Mutations in a minibinder designed against a DUF222 domain-containing protein

The target is a DUF222 domain-containing protein from Actinomycetota.

Target sequence: MSTLLGIYLQDHHAAAMAGTRLARRAASRIDDGKSELATIATEIADDLGTLERLMKHLDVGRNRLKDAAALAGETIARLKPNGRLSERSPLSEVLELETLVVGITGKEALWRSLCTVPAVSTAEIDRLIARAQDQRRRVETLREAAARRCFAGTS

Starting binder sequence: MSDDDRRRRRREQDEALEELIEHVGEIVDYLREQGIDPDEIDEFAPEAAEVIRMALDADSPEGREEAADRFLEIVERYDRRLS

Every structure and binding outcome described here comes from computation, not experiment.

The first mutant changes binder histidine 23 to phenylalanine and alanine 58 to serine, and is predicted to boost binding. In helix 1, Phe23 keeps the histidine's packing against target Leu71 and Ala72 and also reaches target Arg21. A nonpolar ring plausibly suits this largely hydrophobic patch, although its effect is not separated from that of loop position 58, which only grazes target Pro81 before and after. Both mutations are carried forward.

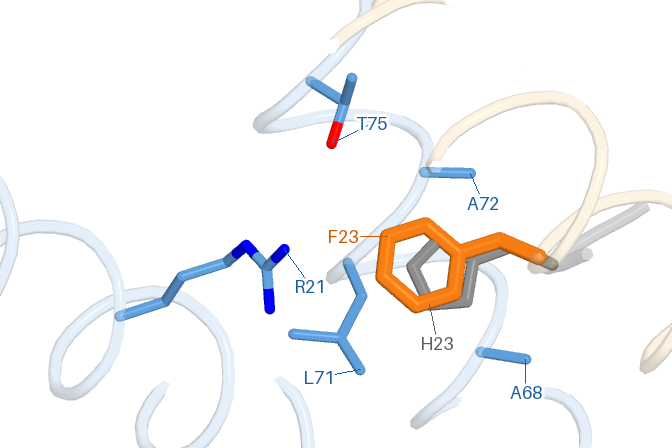
Binder histidine 23 (gray, old) to phenylalanine (orange, new), with target Arg21, Leu71 and Ala72 in blue. In every panel, a dashed line is a polar contact in that particular model; the text goes by what most predictions agree on, which may be fewer bonds.

Changing glutamine 13 to methionine, leucine 17 to lysine, glutamate 26 to alanine and leucine 31 to isoleucine, all in binder helix 1, is predicted to diminish binding sharply relative to the best design so far. The mutant cannot be placed reliably on the target. Methionine cannot replace the hydrogen bond from binder Gln13 to the backbone of target Lys80, and lysine puts a charge where binder Leu17 meets target Leu79. Either could contribute, and the set is discarded.

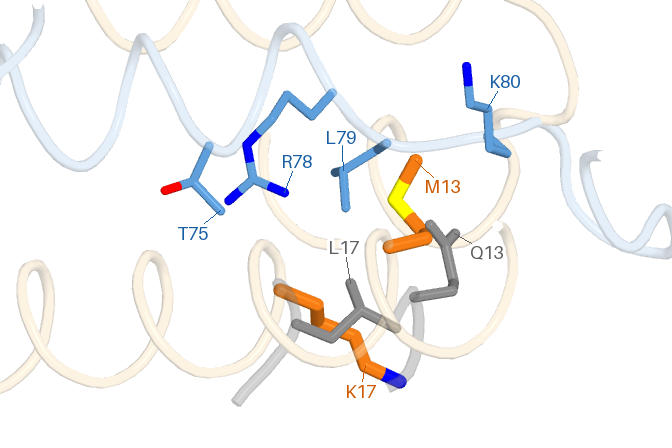
Glutamine 13 to methionine and leucine 17 to lysine, overlaid on the earlier pose near target Leu79 and Lys80.

Binder leucine 31 to methionine with glutamate 33 to proline is also predicted to diminish binding greatly, and is dropped. The original leucine rests on target Leu65, and the glutamate forms a salt bridge with target Arg64. No dependable complex emerges, perhaps because proline both removes the charge and, lacking a backbone amide hydrogen, disturbs helix 1.

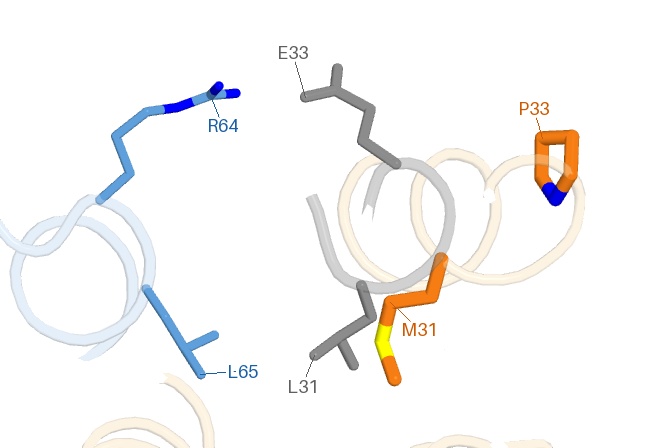
Leucine 31 to methionine and glutamate 33 to proline, overlaid on the earlier pose beside target Arg64 and Leu65.

In binder helix 3, valine 75 to lysine plus tyrosine 78 to isoleucine is predicted to diminish binding severely. The valine sits against target Leu65 and Ala69, whereas the tyrosine only brushes that leucine. The mutant's placement is uncertain, but the cost of burying a charged lysine on a nonpolar patch is a likely explanation. Neither mutation is kept.

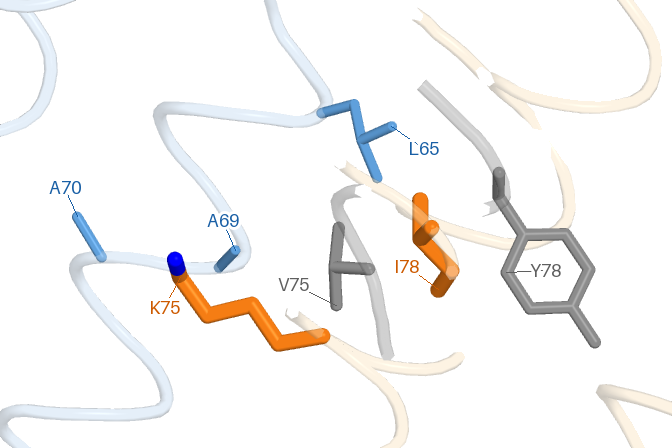
Valine 75 to lysine and tyrosine 78 to isoleucine, with target Leu65, Ala69 and Ala70.

The next mutant combines binder arginine 6 to histidine, leucine 20 to tyrosine, tyrosine 30 to glutamate and alanine 67 to aspartate. It is predicted to diminish binding greatly and is rejected. Beforehand, binder Arg6 contacts target Leu85, binder Leu20 lies on target Ala72 and Ile76, and binder Tyr30 meets target Arg64 and Leu65. Tyrosine may crowd position 20, and aspartate brings charge near target Ile76, but without a reliable pose these remain guesses.

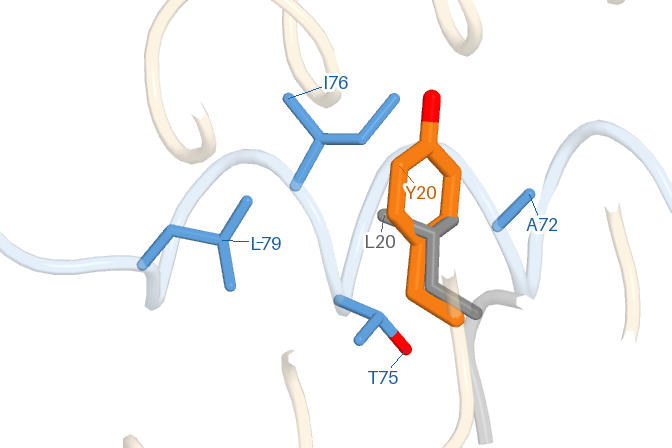
Leucine 20 to tyrosine, overlaid on the earlier pose among target Ala72, Thr75, Ile76 and Leu79.

Together, binder glutamate 12 to glutamine and serine 58 to leucine are predicted to diminish binding sharply, leaving no well-defined complex. The original residues make only glancing contact with target Arg29 and Pro81, respectively, so the contacts do not explain a loss this large. The best design so far is unchanged.

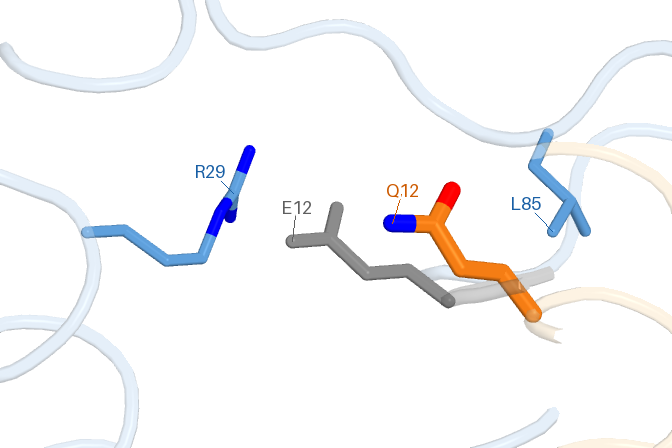
Glutamate 12 to glutamine, with target Arg29 and Leu85.

Mutating binder isoleucine 27 to leucine and aspartate 79 to asparagine is predicted to diminish binding by a wide margin. The isoleucine, in helix 1, fits against target Leu65, Ala68 and Ala69. The aspartate, in helix 3, hydrogen-bonds to target Asn63 and forms a salt bridge with target Lys66. Altered branching or the lost charge could be responsible, although the mutant's position is too uncertain to tell. Both mutations are set aside.

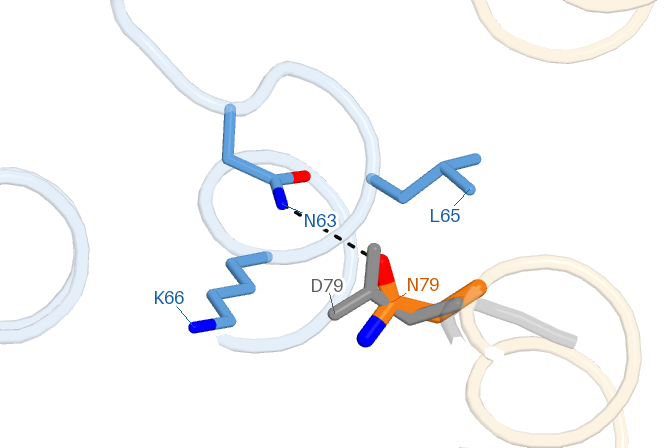
Aspartate 79 to asparagine, with target Asn63, Leu65 and Lys66.

On its own, binder arginine 64 to tyrosine is predicted to diminish binding greatly. This helix 3 arginine lies along target Ala77 and Leu79 and hydrogen-bonds to the backbone of the latter. The mutant has no trustworthy pose, which suggests that a rigid ring cannot reproduce the reach and hydrogen bonding of a long, flexible side chain. The arginine stays.

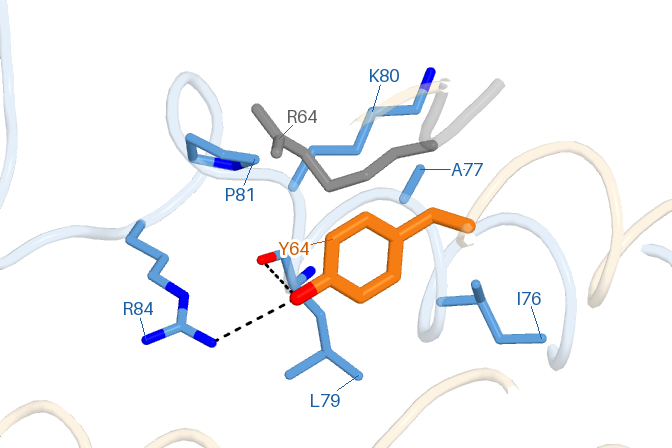
Binder arginine 64 to tyrosine, with target Ile76, Ala77, Leu79 and Lys80.

A mutant pairing binder glutamate 19 to leucine with leucine 56 to proline is predicted to diminish binding severely and is not retained. The glutamate forms salt bridges with target Arg21 and Arg78. Binder Leu56, in helix 2, contacts target Leu79 and shares a backbone hydrogen bond with target Asn82. Proline may distort that stretch of backbone, but no reliable complex is obtained and the mutations are not separated here.

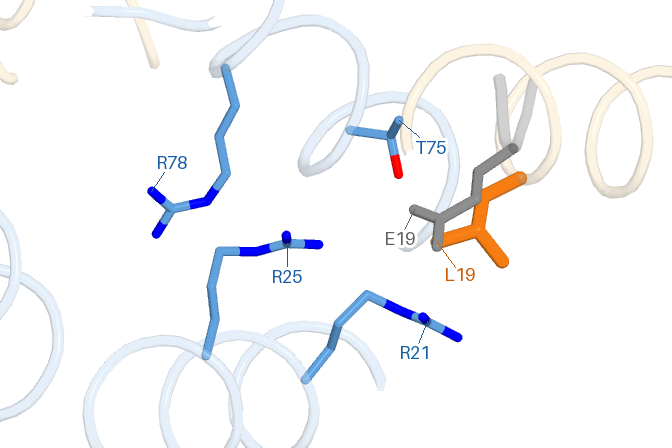
Glutamate 19 to leucine, with target Arg21, Arg25, Thr75 and Arg78.

Also in binder helix 2, alanine 55 to leucine is predicted to diminish binding sharply. The alanine only just reaches target Ile76 and Leu79, which might seem to leave room for a larger hydrophobic group. Yet the mutant cannot be positioned with confidence, possibly because leucine crowds the interface or the binder's own helices. Alanine is retained.

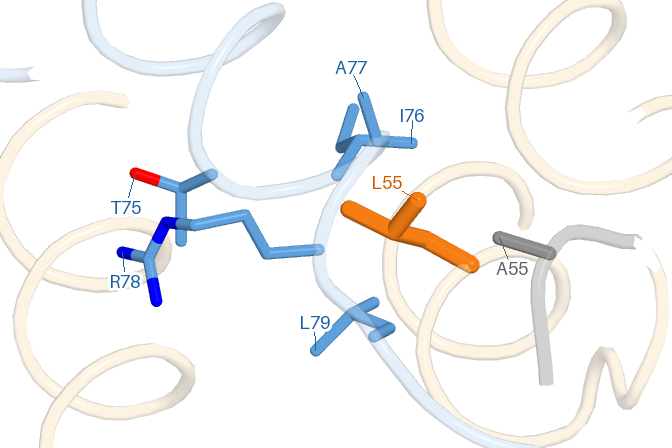
Alanine 55 to leucine, overlaid on the earlier pose near target Ile76 and Leu79.

Changing binder leucine 17 to methionine and phenylalanine 23 to methionine is predicted to diminish binding greatly. The leucine covers target Leu79, and the phenylalanine meets target Arg21, Leu71 and Ala72. Both sites remain nonpolar, so the lack of a settled pose hints that shape and rigidity matter as well as hydrophobicity. The pair is discarded.

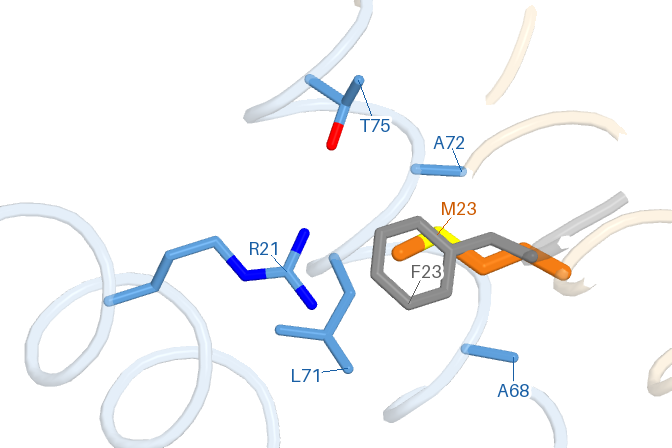
Phenylalanine 23 to methionine, with target Arg21, Leu71 and Ala72.

Binder glutamate 33 to aspartate, glutamate 65 to glutamine, aspartate 79 to glutamate and leucine 82 to arginine are jointly predicted to diminish binding, and none is kept. The shorter binder Asp33 loses the salt bridge to target Arg64, while the longer binder Glu79 still touches target Leu65 but gives up target Asn63 and Lys66. The reach of an acid therefore seems to matter along with its charge. Binder positions 65 and 82 have little contact in either design. Elsewhere, binder Leu31 and Phe71 lose their packing on target Leu65 and Ala69, respectively.

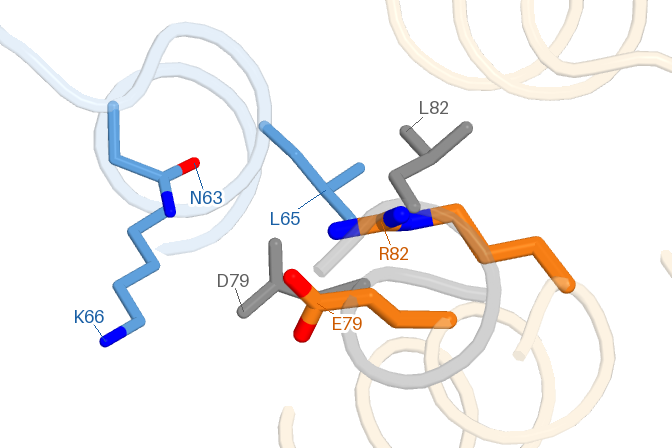
Aspartate 79 to glutamate and leucine 82 to arginine, with target Asn63, Leu65 and Lys66.

At the binder's amino terminus, methionine 1 to glutamine is predicted to diminish binding. The methionine only skims target Glu87, and the glutamine has no persistent partner. So small a difference in contact does not account for the result. Methionine remains.

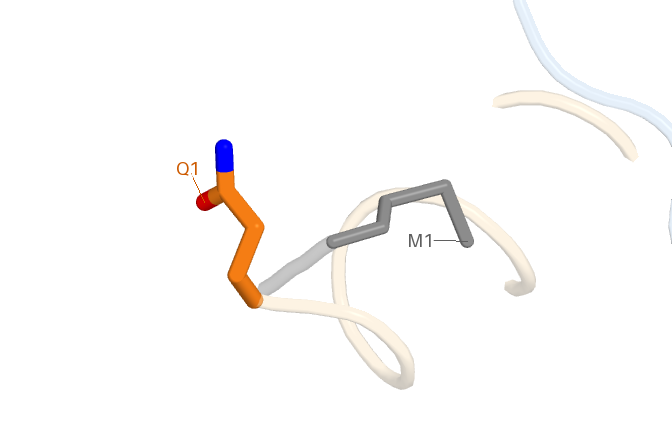
Methionine 1 to glutamine, with the old binder overlaid on the new pose and no target residue close enough to draw.

Glutamate 12 to tryptophan, in binder helix 1, is likewise predicted to diminish binding. Where the glutamate hardly reaches target Arg29, the large ring lies against target Arg78, Leu85 and Glu87, and binder Arg64 gains contact with target Lys80. However, binder Leu17 leaves target Leu79 and binder Arg9 leaves target Glu87. New packing at the edge may come at the expense of a better fit elsewhere, and the mutation is dropped.

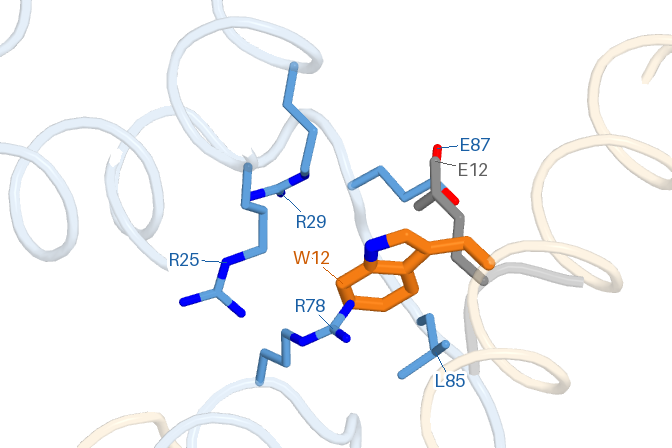
Glutamate 12 to tryptophan, with target Arg29, Arg78, Leu85 and Glu87.

One helical turn away, binder arginine 9 to alanine is predicted to boost binding. The arginine rests against target Glu87, whereas the alanine contacts target Leu85. Binder Gln13 also gains packing on that leucine, and binder Met1 reaches target Ser86. Removing a long, charged side chain probably lets helix 1 settle against this target loop. This mutant becomes the best design so far.

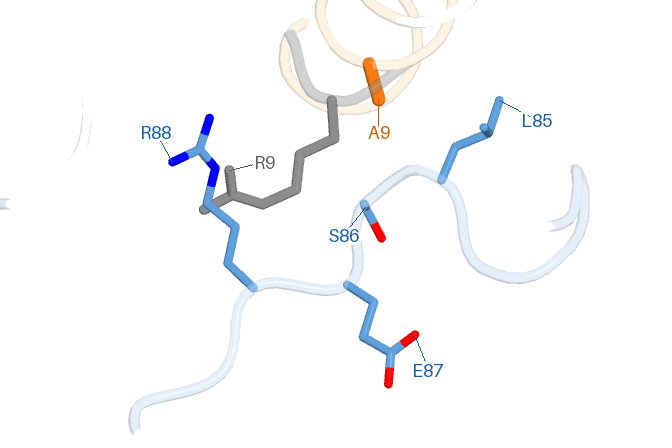
Arginine 9 to alanine, with target Leu85, Ser86, Glu87 and Arg88.

The combination of binder glutamate 12 to tyrosine, phenylalanine 23 to leucine, leucine 56 to glutamate and serine 58 to asparagine is predicted to diminish binding greatly. Binder Tyr12 gains packing on target Arg78, while binder Leu23 keeps target Leu71 and Ala72 but not Arg21. Binder Glu56 only grazes target Leu79, and binder Gln13 loses target Leu85. Weaker hydrophobic packing is a plausible cause, though no single mutation can be blamed. The set is rejected.

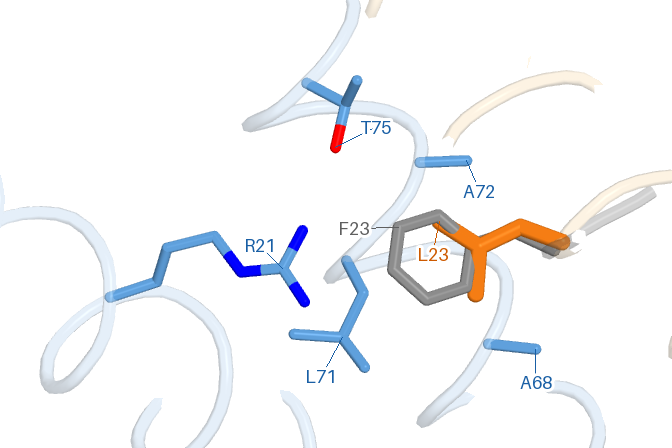
Phenylalanine 23 to leucine, with target Arg21, Leu71 and Ala72.

Binder aspartate 5 to glutamate, glutamate 19 to leucine, tyrosine 30 to serine and arginine 81 to leucine are together predicted to boost binding, and all are carried forward. Binder Leu19 gives up the salt bridges to target Arg21 and Arg78, binder Ser30 still contacts target Arg64 and Leu65, and binder positions 5 and 81 make no lasting contact. New salt bridges join binder Asp29 to target Arg64 and binder Glu65 to target Arg78, and binder Ala68 reaches target Ala77. These gains may outweigh the losses, which include the hydrogen bond from binder Asp79 to target Asn63. The tolerance of Leu19 here also points to Pro56 as the likelier problem in their earlier pairing.

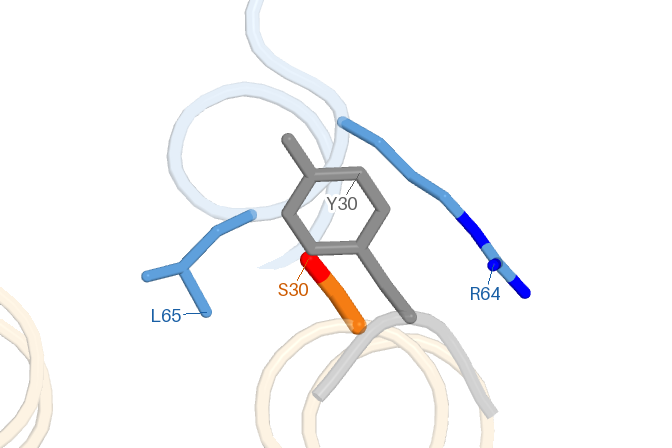
Tyrosine 30 to serine, with target Arg64 and Leu65.

In this background, binder methionine 1 to proline is predicted to diminish binding sharply. A faint contact with target Glu87 disappears, while binder Phe23 regains packing on target Arg21. These changes offer no clear explanation for the outcome, and the mutation is not kept.

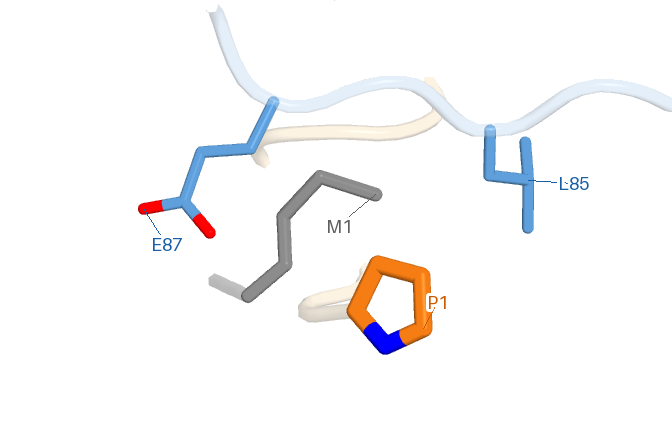
Methionine 1 to proline, with target Leu85 and Glu87.

Changing binder alanine 16 to valine, glutamine 34 to asparagine, alanine 67 to glycine and phenylalanine 71 to histidine is predicted to diminish binding severely. Of the original residues, only the phenylalanine packs firmly, against target Ala72 and Ile76. A polar histidine may suit that surface poorly, and glycine may loosen helix 3. The mutant yields no dependable pose in which to check either idea, and is discarded.

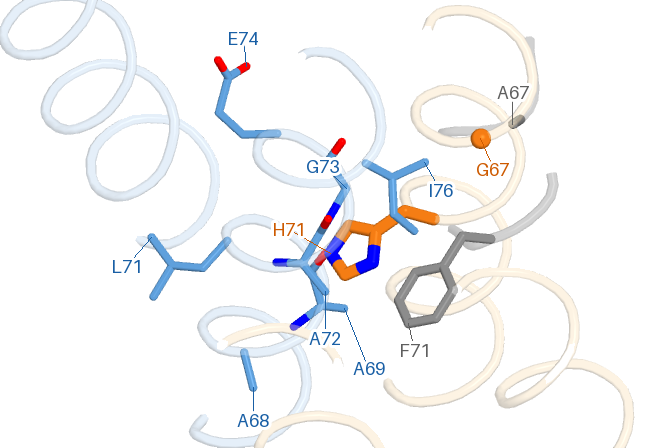
Phenylalanine 71 to histidine and alanine 67 to glycine, overlaid on the earlier pose near target Ala69, Ala72 and Ile76.

The best design overall carries Glu5, Ala9, Leu19, Phe23, Ser30, Ser58 and Leu81. Together these mutations are predicted to boost binding greatly over the starting design, and the interface is modelled with confidence.

Final binder sequence: MSDDERRRARREQDEALELLIEFVGEIVDSLREQGIDPDEIDEFAPEAAEVIRMALDSDSPEGREEAADRFLEIVERYDRLLS

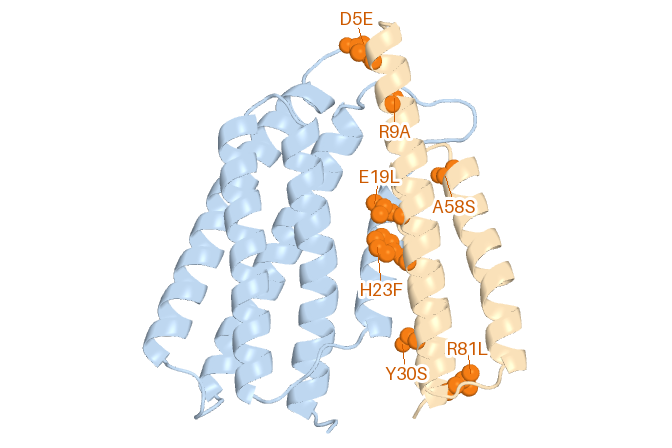
The final complex, with the target in pale blue, the binder in pale orange and the side chains that differ from the start as orange spheres.

The predictions favor a binder that covers the target's nonpolar stripe from Leu65 to Leu79 with closely fitted hydrophobic side chains. Binder Ile27, Leu31 and Val75 cover the end around target Leu65, binder Leu20, Phe23 and Phe71 surround target Ala72, and binder Leu17 and Leu56 meet target Leu79. Alanine is favored at binder position 9, beside target Leu85, and at binder position 55. Around this core, the favored design uses Gln13 and Arg64 to hydrogen-bond to the target backbone at Lys80 and Leu79. It also offers acids to the target's arginines: binder Glu12 to target Arg29, binder Asp29 and Glu33 to target Arg64, and binder Glu65 to target Arg78.

On the evidence of single mutations, the predictions disfavor added bulk at binder positions 12 and 55, tyrosine in place of binder Arg64 and, for unclear reasons, glutamine or proline in place of binder Met1. Less certainly, because these mutations come in groups, they also disfavor proline within the helices, changes in the length of the acids at binder positions 33 and 79, and charged, polar or differently shaped replacements for the hydrophobic side chains that cover the stripe.